The target is an acetyltransferase from an unclassified member of the Caudoviricetes, and the sequence shown may be one domain of it.

Target sequence: MSGGVRSWEFKAHGAAGFASVVETDNELTLGMLRVRESQRMKGVGGRLLQRVCDYADKTGKPIYLYAVALGHGTTTLPLGLLIKFYERRGFIQRDDLDYCKMIRYPVNKEPTK

Starting binder, 78 residues: SPLADMLVVTEFITVAMSEKGVDVDDLMRRAKAAQTVDEAKAVLRDAYKKLAANPHVWRALTGQQQMALRQAKKKFGV

Computed backbone of the complex, before any changes:
């Protein structure tokens, strides 16, 4: 029996951008990470991604994403730079995933309270 | 999961079409309601069909985006 699937997003302040997420019981999949053109290169994308990562850590869920194919209108970075952007947040490529698919494992923060 | 992957590809296609003025309200509604692989696959198939009917949207995509969409189409059998 599969659990429910929910789609939601984090929005940056001032409508500067958003990160969309598809959440299941066991994982998150990052859909789009978009930043308004006038707000690019100001760290908005990194902050949005960090919020998704923080949520993943709180919920104990890995995050999957496709680094190259699904960023319509929100990134024009060469593939190598886009991969490095995600790697700085702990995303890695694995042999058993599609070549452009990455995964991030949650960081254990021990929410003992 | 294949379900989440198909929903993400659907989102990409619908956003690309919407930015070019194509009406995607029905597809977005169906994608948000989808709870099974079969439902997500049906929505994804219809998203590709609508994209094919709007070649100006396809032509605006980068070569990398076009290749990724072709690979996803094969992967999910749509």

The structures and the outcomes alike come from a structure prediction model that judges the interface, and no experiment has confirmed any of them.

The first design made two changes to the starting binder, S1D and E11D. Ser1 sat in the loop before the first helix, where its backbone hydrogen-bonded to the target's Glu27. Glu11, on the first helix, hydrogen-bonded to the target's Ser20 and packed against its Met32. With both changes in place, the design was much less likely to bind, by the model, so the starting binder remained the current lead. Neither new aspartate settled into a reliable position. Asp1 would have brought a negative charge towards Glu27, which is also negative, and Asp11 was a shorter acid than the one it replaced. Either could have done the damage, and this design cannot say which.

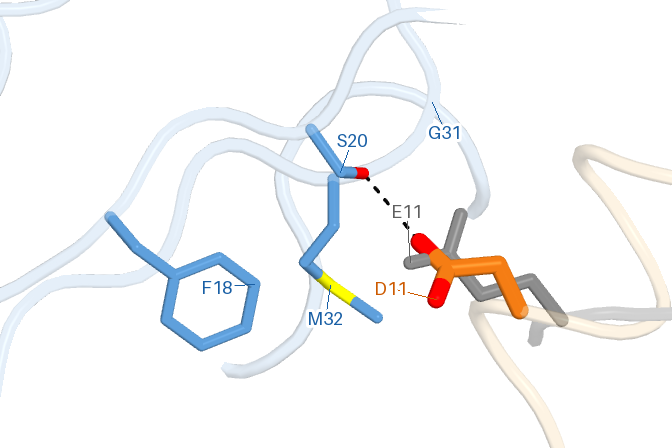
Close-up of E11D, with the old side chain in gray, the new one in orange and the target's residues, including Ser20 and Met32, in blue. Each close-up shows one of several predicted models, with close polar atoms joined by dashes; the discussion ignores those that don't recur across predictions.

The next design carried one change, Q35W. Gln35 lay in a loop of the binder, and its side chain hydrogen-bonded to the backbone of the target's Val5. Tryptophan is much larger and has far less capacity for hydrogen bonding. The design ranked far below the current lead, which stayed as it was. Trp35 had no dependable placement in the model, and the glutamine's hydrogen bond was gone. The likely reason is that a big aromatic side chain could not take over the role of a modest polar one here.

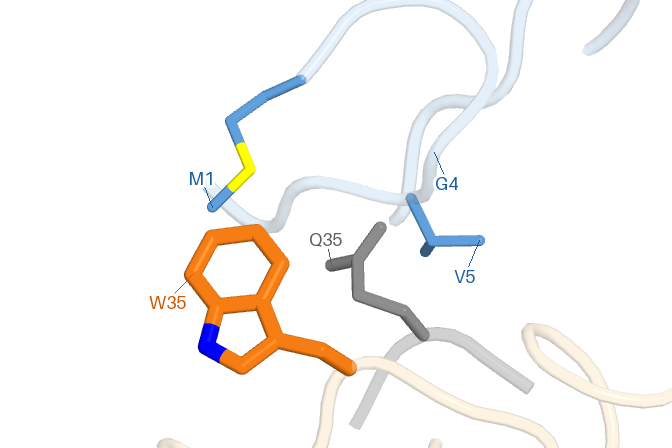
Close-up of Q35W, with the target's Met1, Gly4 and Val5.

Position 11 came up again with E11Y, made this time on its own. The glutamate's two contacts were the ones already described, a hydrogen bond to the target's Ser20 and packing on its Met32. Tyrosine offers a large aromatic ring and a hydroxyl group in place of the acid. The model expected a weaker binder, and the lead did not change. Tyr11 still packed on Met32 but no longer hydrogen-bonded to Ser20. Keeping the greasy contact while losing the polar one was probably a poor trade.

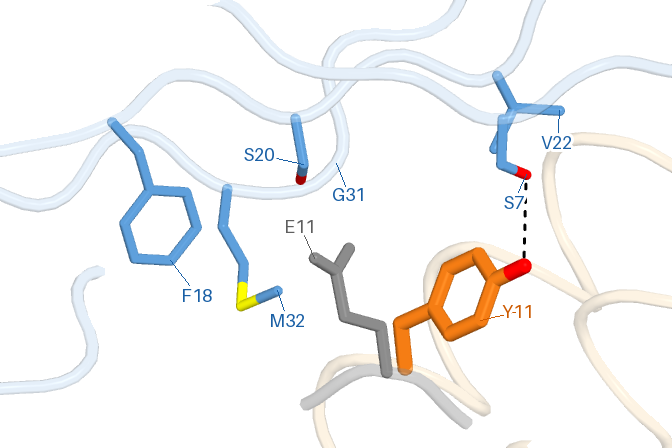
Close-up of E11Y, with target residues including Ser20, Val22 and Met32.

Two changes were then made together, Q35K and Q65V. Gln35 was still hydrogen-bonded to the backbone of the target's Val5, while Gln65, on the fifth helix, only grazed the target's Ala69. The pair was predicted to be helpful, and this design became the current lead, with Lys35 and Val65 carried forward. Lys35 made only slight contact with Val5, and Val65 lightly touched Val68 and Ala69. Elsewhere, the binder's Val15 now packed on the target's Leu70, Gln64 hydrogen-bonded to the backbone of Ala67, and Met67 packed on Tyr99. A nonpolar valine suits the nonpolar residues near position 65, but the two changes were not tested apart, so the credit cannot be assigned.

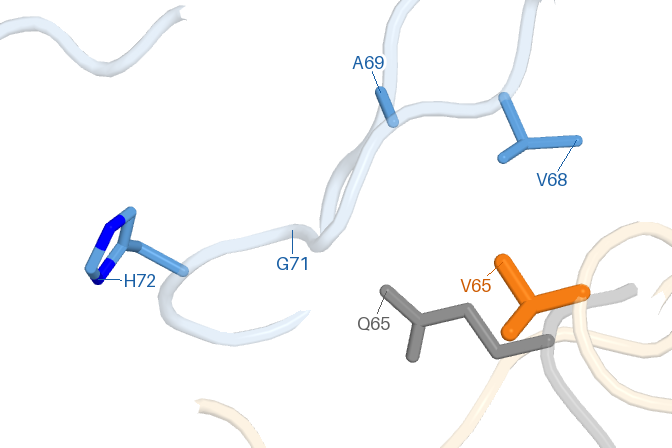
Close-up of Q65V, with the target's Val68, Ala69, Gly71 and His72.

D5S came next. Asp5, on the first helix, formed a salt bridge with the target's Lys101 and packed on its Tyr66, though it also lay near Asp98, a like charge. Serine would remove both the attraction and the repulsion. Which mattered more? The design scored below the current lead, and Asp5 was kept. Ser5 made only faint contact with Tyr66 and Lys101. The lost charge pairing with Lys101 probably outweighed any relief from being near Asp98.

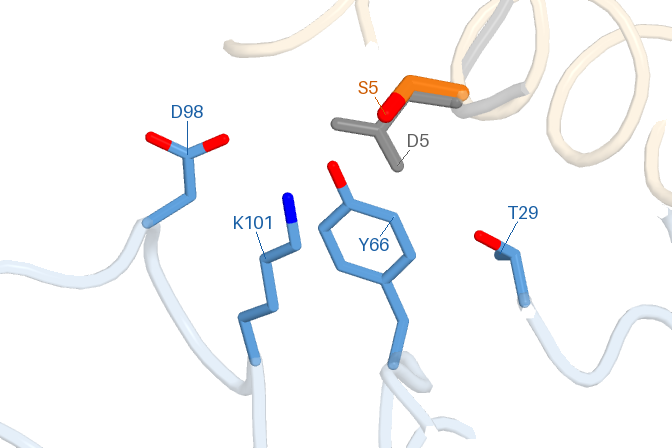
Close-up of D5S, with the target's Thr29, Tyr66, Asp98 and Lys101.

The change E19D kept the charge and shortened the side chain. Glu19, further along the first helix, made a salt bridge with the target's Arg34. The new design was more likely to bind, by the model, and it became the current lead with Asp19 in place. The salt bridge with Arg34 survived, and Asp19 also hydrogen-bonded to and packed on the target's His72. That extra polar partner may explain the gain, although later models of the lead showed only the Arg34 salt bridge.

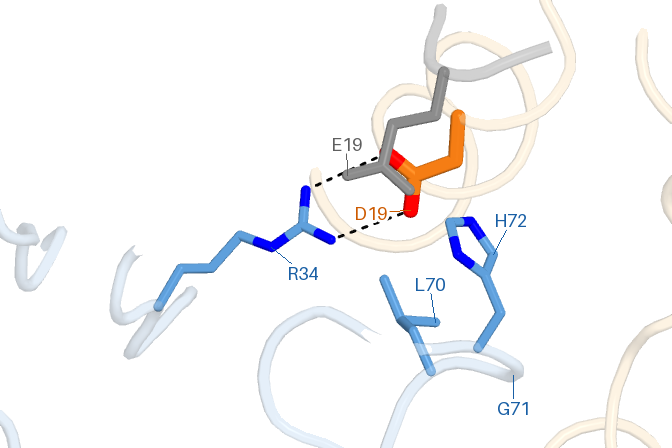
Close-up of E19D, with the target's Arg34, Leu70, Gly71 and His72.

The same kind of shortening was then tried at position 11, with E11D as the only change. Glu11 was hydrogen-bonded to the target's Ser20 and packed on Met32, as before. By prediction the change was severely harmful, and Glu11 stayed. Asp11 barely reached either Ser20 or Met32. Its charge was the same as the glutamate's, so the missing length is the likeliest cause. This design also shows that E11D is enough to cause a large loss without any change at position 1.

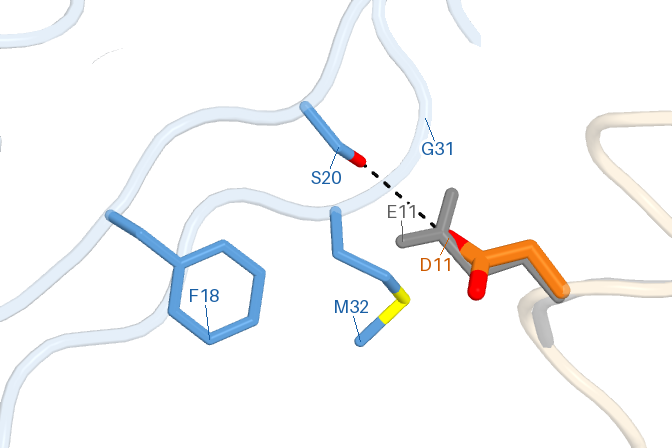
Close-up of E11D on its own, with the target's Phe18, Ser20, Gly31 and Met32.

A60T tested a residue on the fourth helix. Ala60 had no steady contact with the target, and threonine would add a little bulk and a hydroxyl group. The change was predicted to be harmless, neither raising nor lowering the design's standing to any real degree, and the lead was left alone. Thr60 came only slightly into contact with the target's Gly71. A position this far from the partner probably had little to gain or lose from such a small substitution.

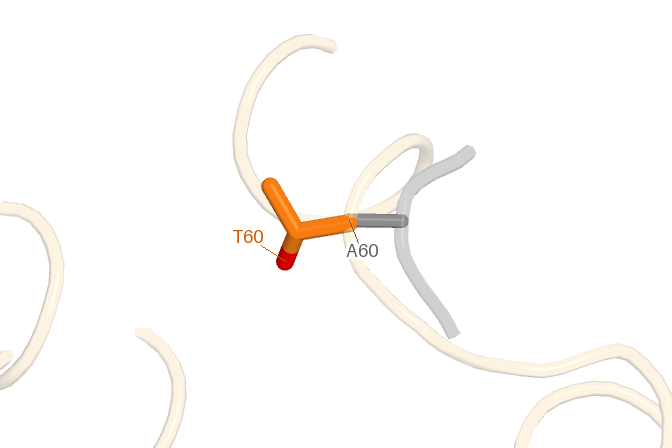
Close-up of A60T, where no target residue is close enough to be drawn.

The following design combined V9I with K35Q, the second of which restored the residue found in the starting binder. Val9, on the first helix, had no steady contact with the target. Lys35, in the current lead, hydrogen-bonded to the backbone of the target's Val5. The design ranked higher, and it became the current lead with Ile9 and Gln35. Ile9 now packed on the target's Tyr66, and the binder's Phe12 packed on Gly31. Gln35 made only light contact with Met1, Gly4 and Val5. The larger nonpolar side chain at position 9 is a plausible source of the gain, but the two changes were never separated.

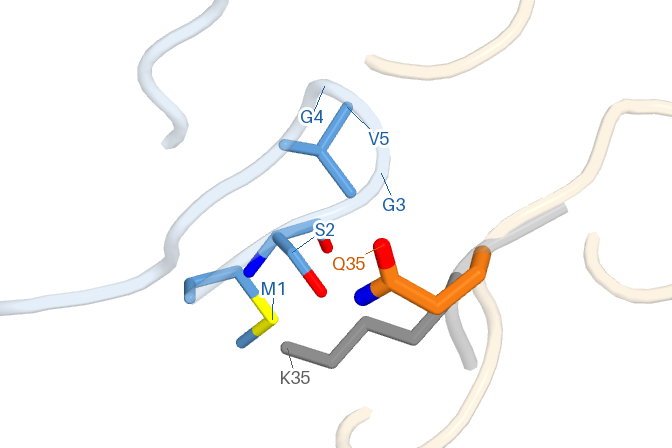
Close-up of K35Q, with target residues including Met1, Gly4 and Val5.

L61E replaced a nonpolar loop residue with an acid. Leu61 had only slight contact with the target's Leu70. The predicted effect was negligible, and Leu61 remained in the lead. Glu61 hydrogen-bonded to the backbone of Gly71, yet this new contact brought no visible benefit. A hydrogen bond in a model is not an improvement by itself, and the contacts do not show what offset it.

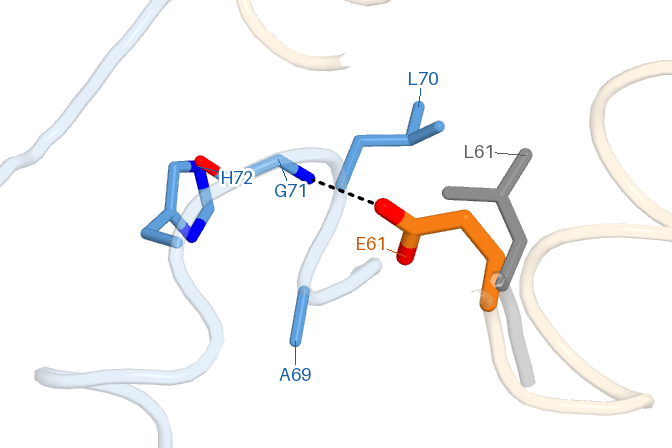
Close-up of L61E, with the target's Ala69, Leu70, Gly71 and His72.

A68L enlarged a small residue on the fifth helix. Ala68 packed on the target's Tyr99, and leucine would extend the nonpolar surface there. The model expected a stronger binder, so Leu68 was carried forward in a new current lead. The leucine packed on Tyr66, Val68 and Tyr99. Nearby, the binder's Leu7 gained packing on Val5 and Val65 gained packing on Val68, while Asp5 lost its packing on Tyr66 and Phe12 its packing on Gly31. The broader nonpolar contact at position 68 probably outweighed those losses.

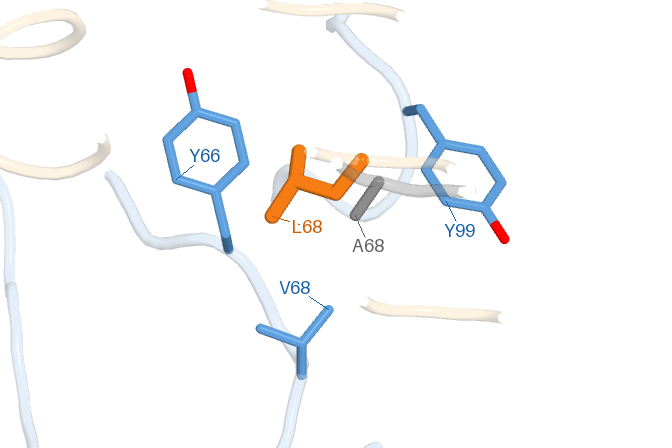
Close-up of A68L, with the target's Tyr66, Val68 and Tyr99.

M67E went to the neighboring position. Met67 packed on the target's Tyr99, and glutamate would put a charge where a nonpolar side chain had been. The design scored level with the current lead, which was retained. Glu67 still packed on Tyr99. The contact itself apparently survived the switch in polarity, which may be why so little changed.

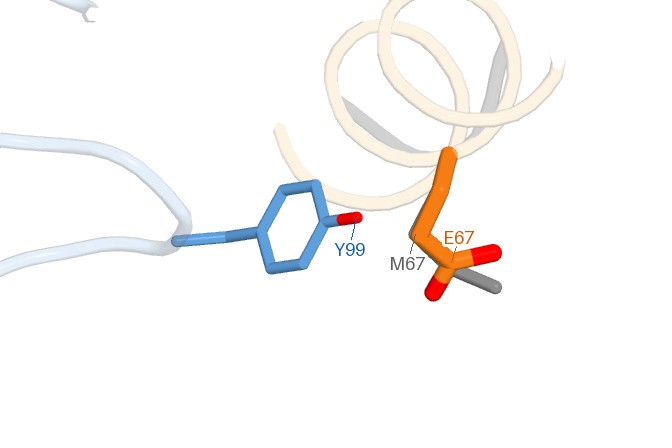
Close-up of M67E, with the target's Tyr99.

Q64H altered a busier residue on the same helix. Gln64 hydrogen-bonded to the backbone of the target's Ala67 and packed on Val68, Leu79, Tyr99 and Cys100. Despite all those contacts, the change was predicted to be harmless, with no meaningful difference from the lead, and Gln64 stayed. His64 packed on Leu79 and hydrogen-bonded to Tyr99. The new hydrogen bond may have made up for the one lost at Ala67.

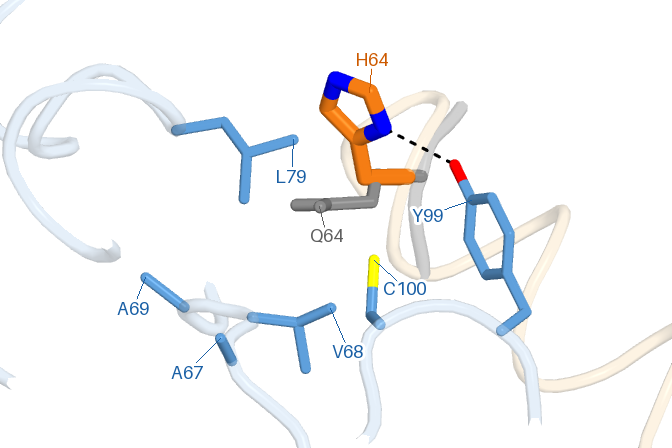
Close-up of Q64H, with target residues including Ala67, Leu79 and Tyr99.

Two changes followed together, A4W and L61V. Ala4, on the first helix, packed on the target's Val22, and Leu61 still had only slight contact with Leu70. The design was expected to be a much weaker binder, and neither change was kept. Trp4 packed on Thr24 and Glu27 and hydrogen-bonded to Glu27, but the packing on Val22 was gone. The backbone hydrogen bond from Ser1 to Glu27 was lost too, as was the packing of Leu3 and Leu7 on Val5. Val61 lightly touched Leu70, Gly71 and His72, and Thr62 gained a hydrogen bond to the backbone of Ala69. The bulk of tryptophan probably disturbed its end of the helix, though the pair was not split.

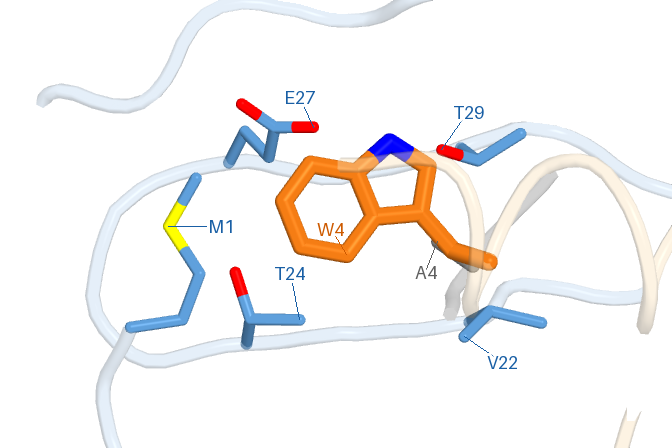
Close-up of A4W, with target residues including Val22, Thr24 and Glu27.

V8L and E11Y were also made as a pair. Val8 packed on the target's Thr29, Gly31 and Tyr66, and Glu11 held Ser20 and Met32 as before. The pair ranked far below the current lead, which did not change. Leu8 kept all three of the valine's contacts, whereas Tyr11 had no steady contact at all. Ala4 lost its packing on Val22, and Leu7 lost Val5 and Val22. E11Y alone had already been harmful, so it probably contributed, but the share due to V8L is unknown.

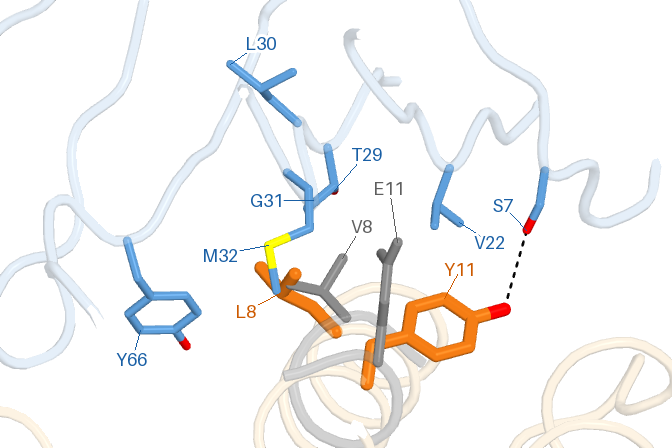
Close-up of V8L and E11Y, with target residues including Thr29, Gly31, Met32 and Tyr66.

Q71K placed a positive charge on the fifth helix. Gln71 packed on the target's Tyr99. The design came out about even with the current lead, and Gln71 was retained. Lys71 packed on Tyr99 as well, so the main contact was probably preserved despite the added charge.

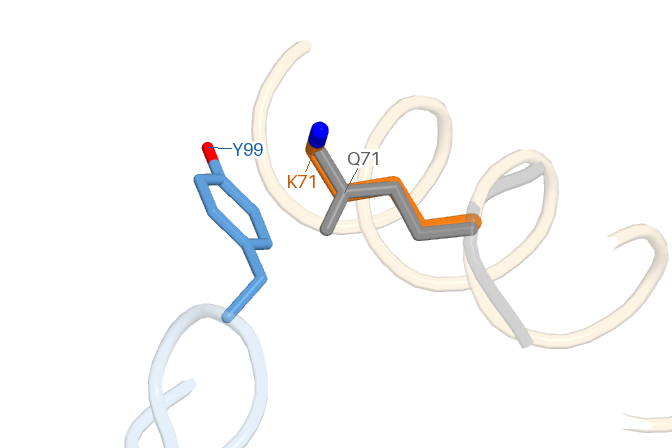
Close-up of Q71K, with the target's Tyr99.

L3I and Q64K were then combined. Leu3 packed on the target's Val5, and Gln64 had the wide set of contacts described earlier. The model saw no real difference, and the lead stood. Ile3 still packed on Val5, while Lys64 kept only its packing on Leu79. Asp5 gained a hydrogen bond to Tyr66 and Thr62 one to the backbone of Ala69, but Leu7 lost its packing on Val5. These gains and losses may have roughly cancelled.

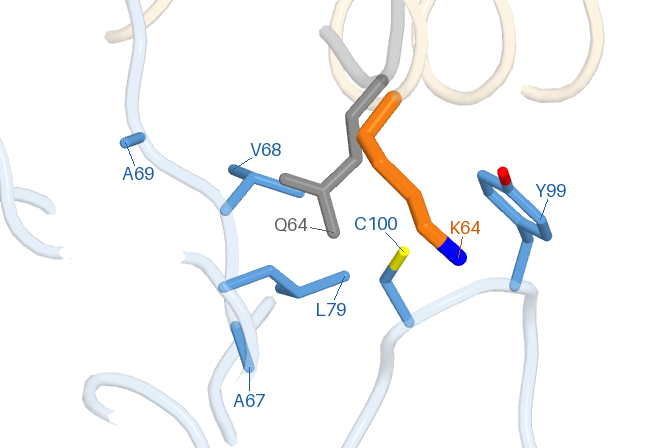
Close-up of Q64K, with target residues including Ala67, Val68, Leu79 and Tyr99.

D19W and L68K changed two residues that earlier designs had introduced. Asp19 formed its salt bridge with the target's Arg34, and Leu68 packed on Tyr66, Val68 and Tyr99. Together the changes were predicted to be strongly harmful, and both were left out. Trp19 packed on Arg34, Leu70 and His72 but had no charge to pair with Arg34. Lys68 kept only Val68. Asp5 regained contact with Tyr66, while Leu7 lost Val5, Phe12 lost Tyr66 and Val65 lost Leu70. Losing a charge pair and a nonpolar contact at once fits the result, but the two effects cannot be separated.

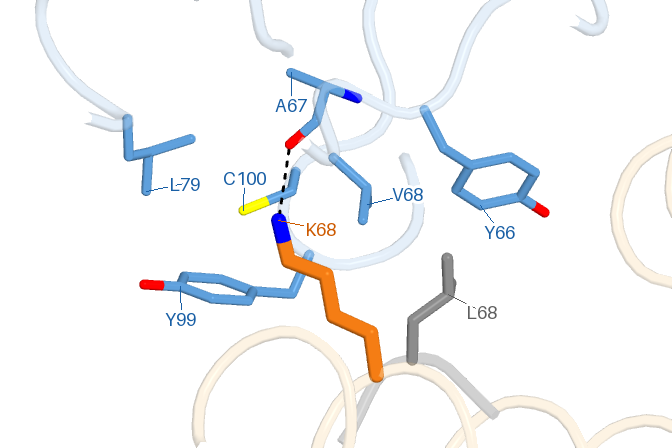
Close-up of L68K, with target residues including Tyr66, Val68 and Tyr99.

The overall best was therefore the design that A68L had produced. It differed from the starting binder by V9I, E19D, Q65V and A68L, with position 35 back to glutamine, and it was predicted to be a far stronger binder than the start.

Best binder: SPLADMLVITEFITVAMSDKGVDVDDLMRRAKAAQTVDEAKAVLRDAYKKLAANPHVWRALTGQVQMLLRQAKKKFGV

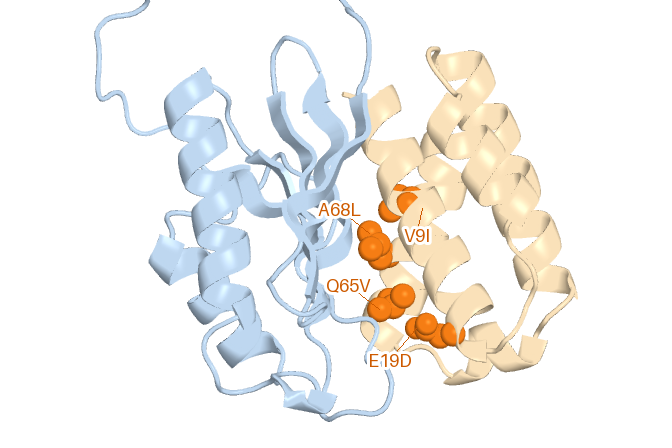
The whole final complex, with the target in pale blue, the binder in pale orange and the side chains that differ from the start as orange spheres.

What this target wants, as far as the predictions go, is a first helix that combines nonpolar packing with well-placed acids, and a fifth helix that covers Tyr99 and its surroundings. The clearest requirement was at position 11, where the predictions favor glutamate, long enough to reach Ser20 and Met32. Aspartate and tyrosine each did worse there alone. Position 5 favors an acid facing Lys101. Position 19 favors aspartate over glutamate beside Arg34, and tryptophan there was tried only in a harmful pair.

Nonpolar side chains suit positions 3, 4, 7 and 8, which face Val5, Val22 and the Thr29 to Gly31 stretch. Position 4 is probably best kept small, though its tryptophan was tested only alongside another change. Leucine is favored over alanine at position 68, against Tyr66, Val68 and Tyr99. Isoleucine at 9 and valine at 65 came with helpful pairs, so support for them is less direct. At position 35, tryptophan is best avoided, while the choice between glutamine and lysine remains unsettled.

Positions 60, 61, 64, 67 and 71 tolerated the single changes tried, which leaves them free for other design needs. The broader lesson is to protect the contacts that depend on an exact length or charge, to add nonpolar surface where the target is nonpolar, and not to count a new hydrogen bond as a gain until the whole interface is predicted to improve.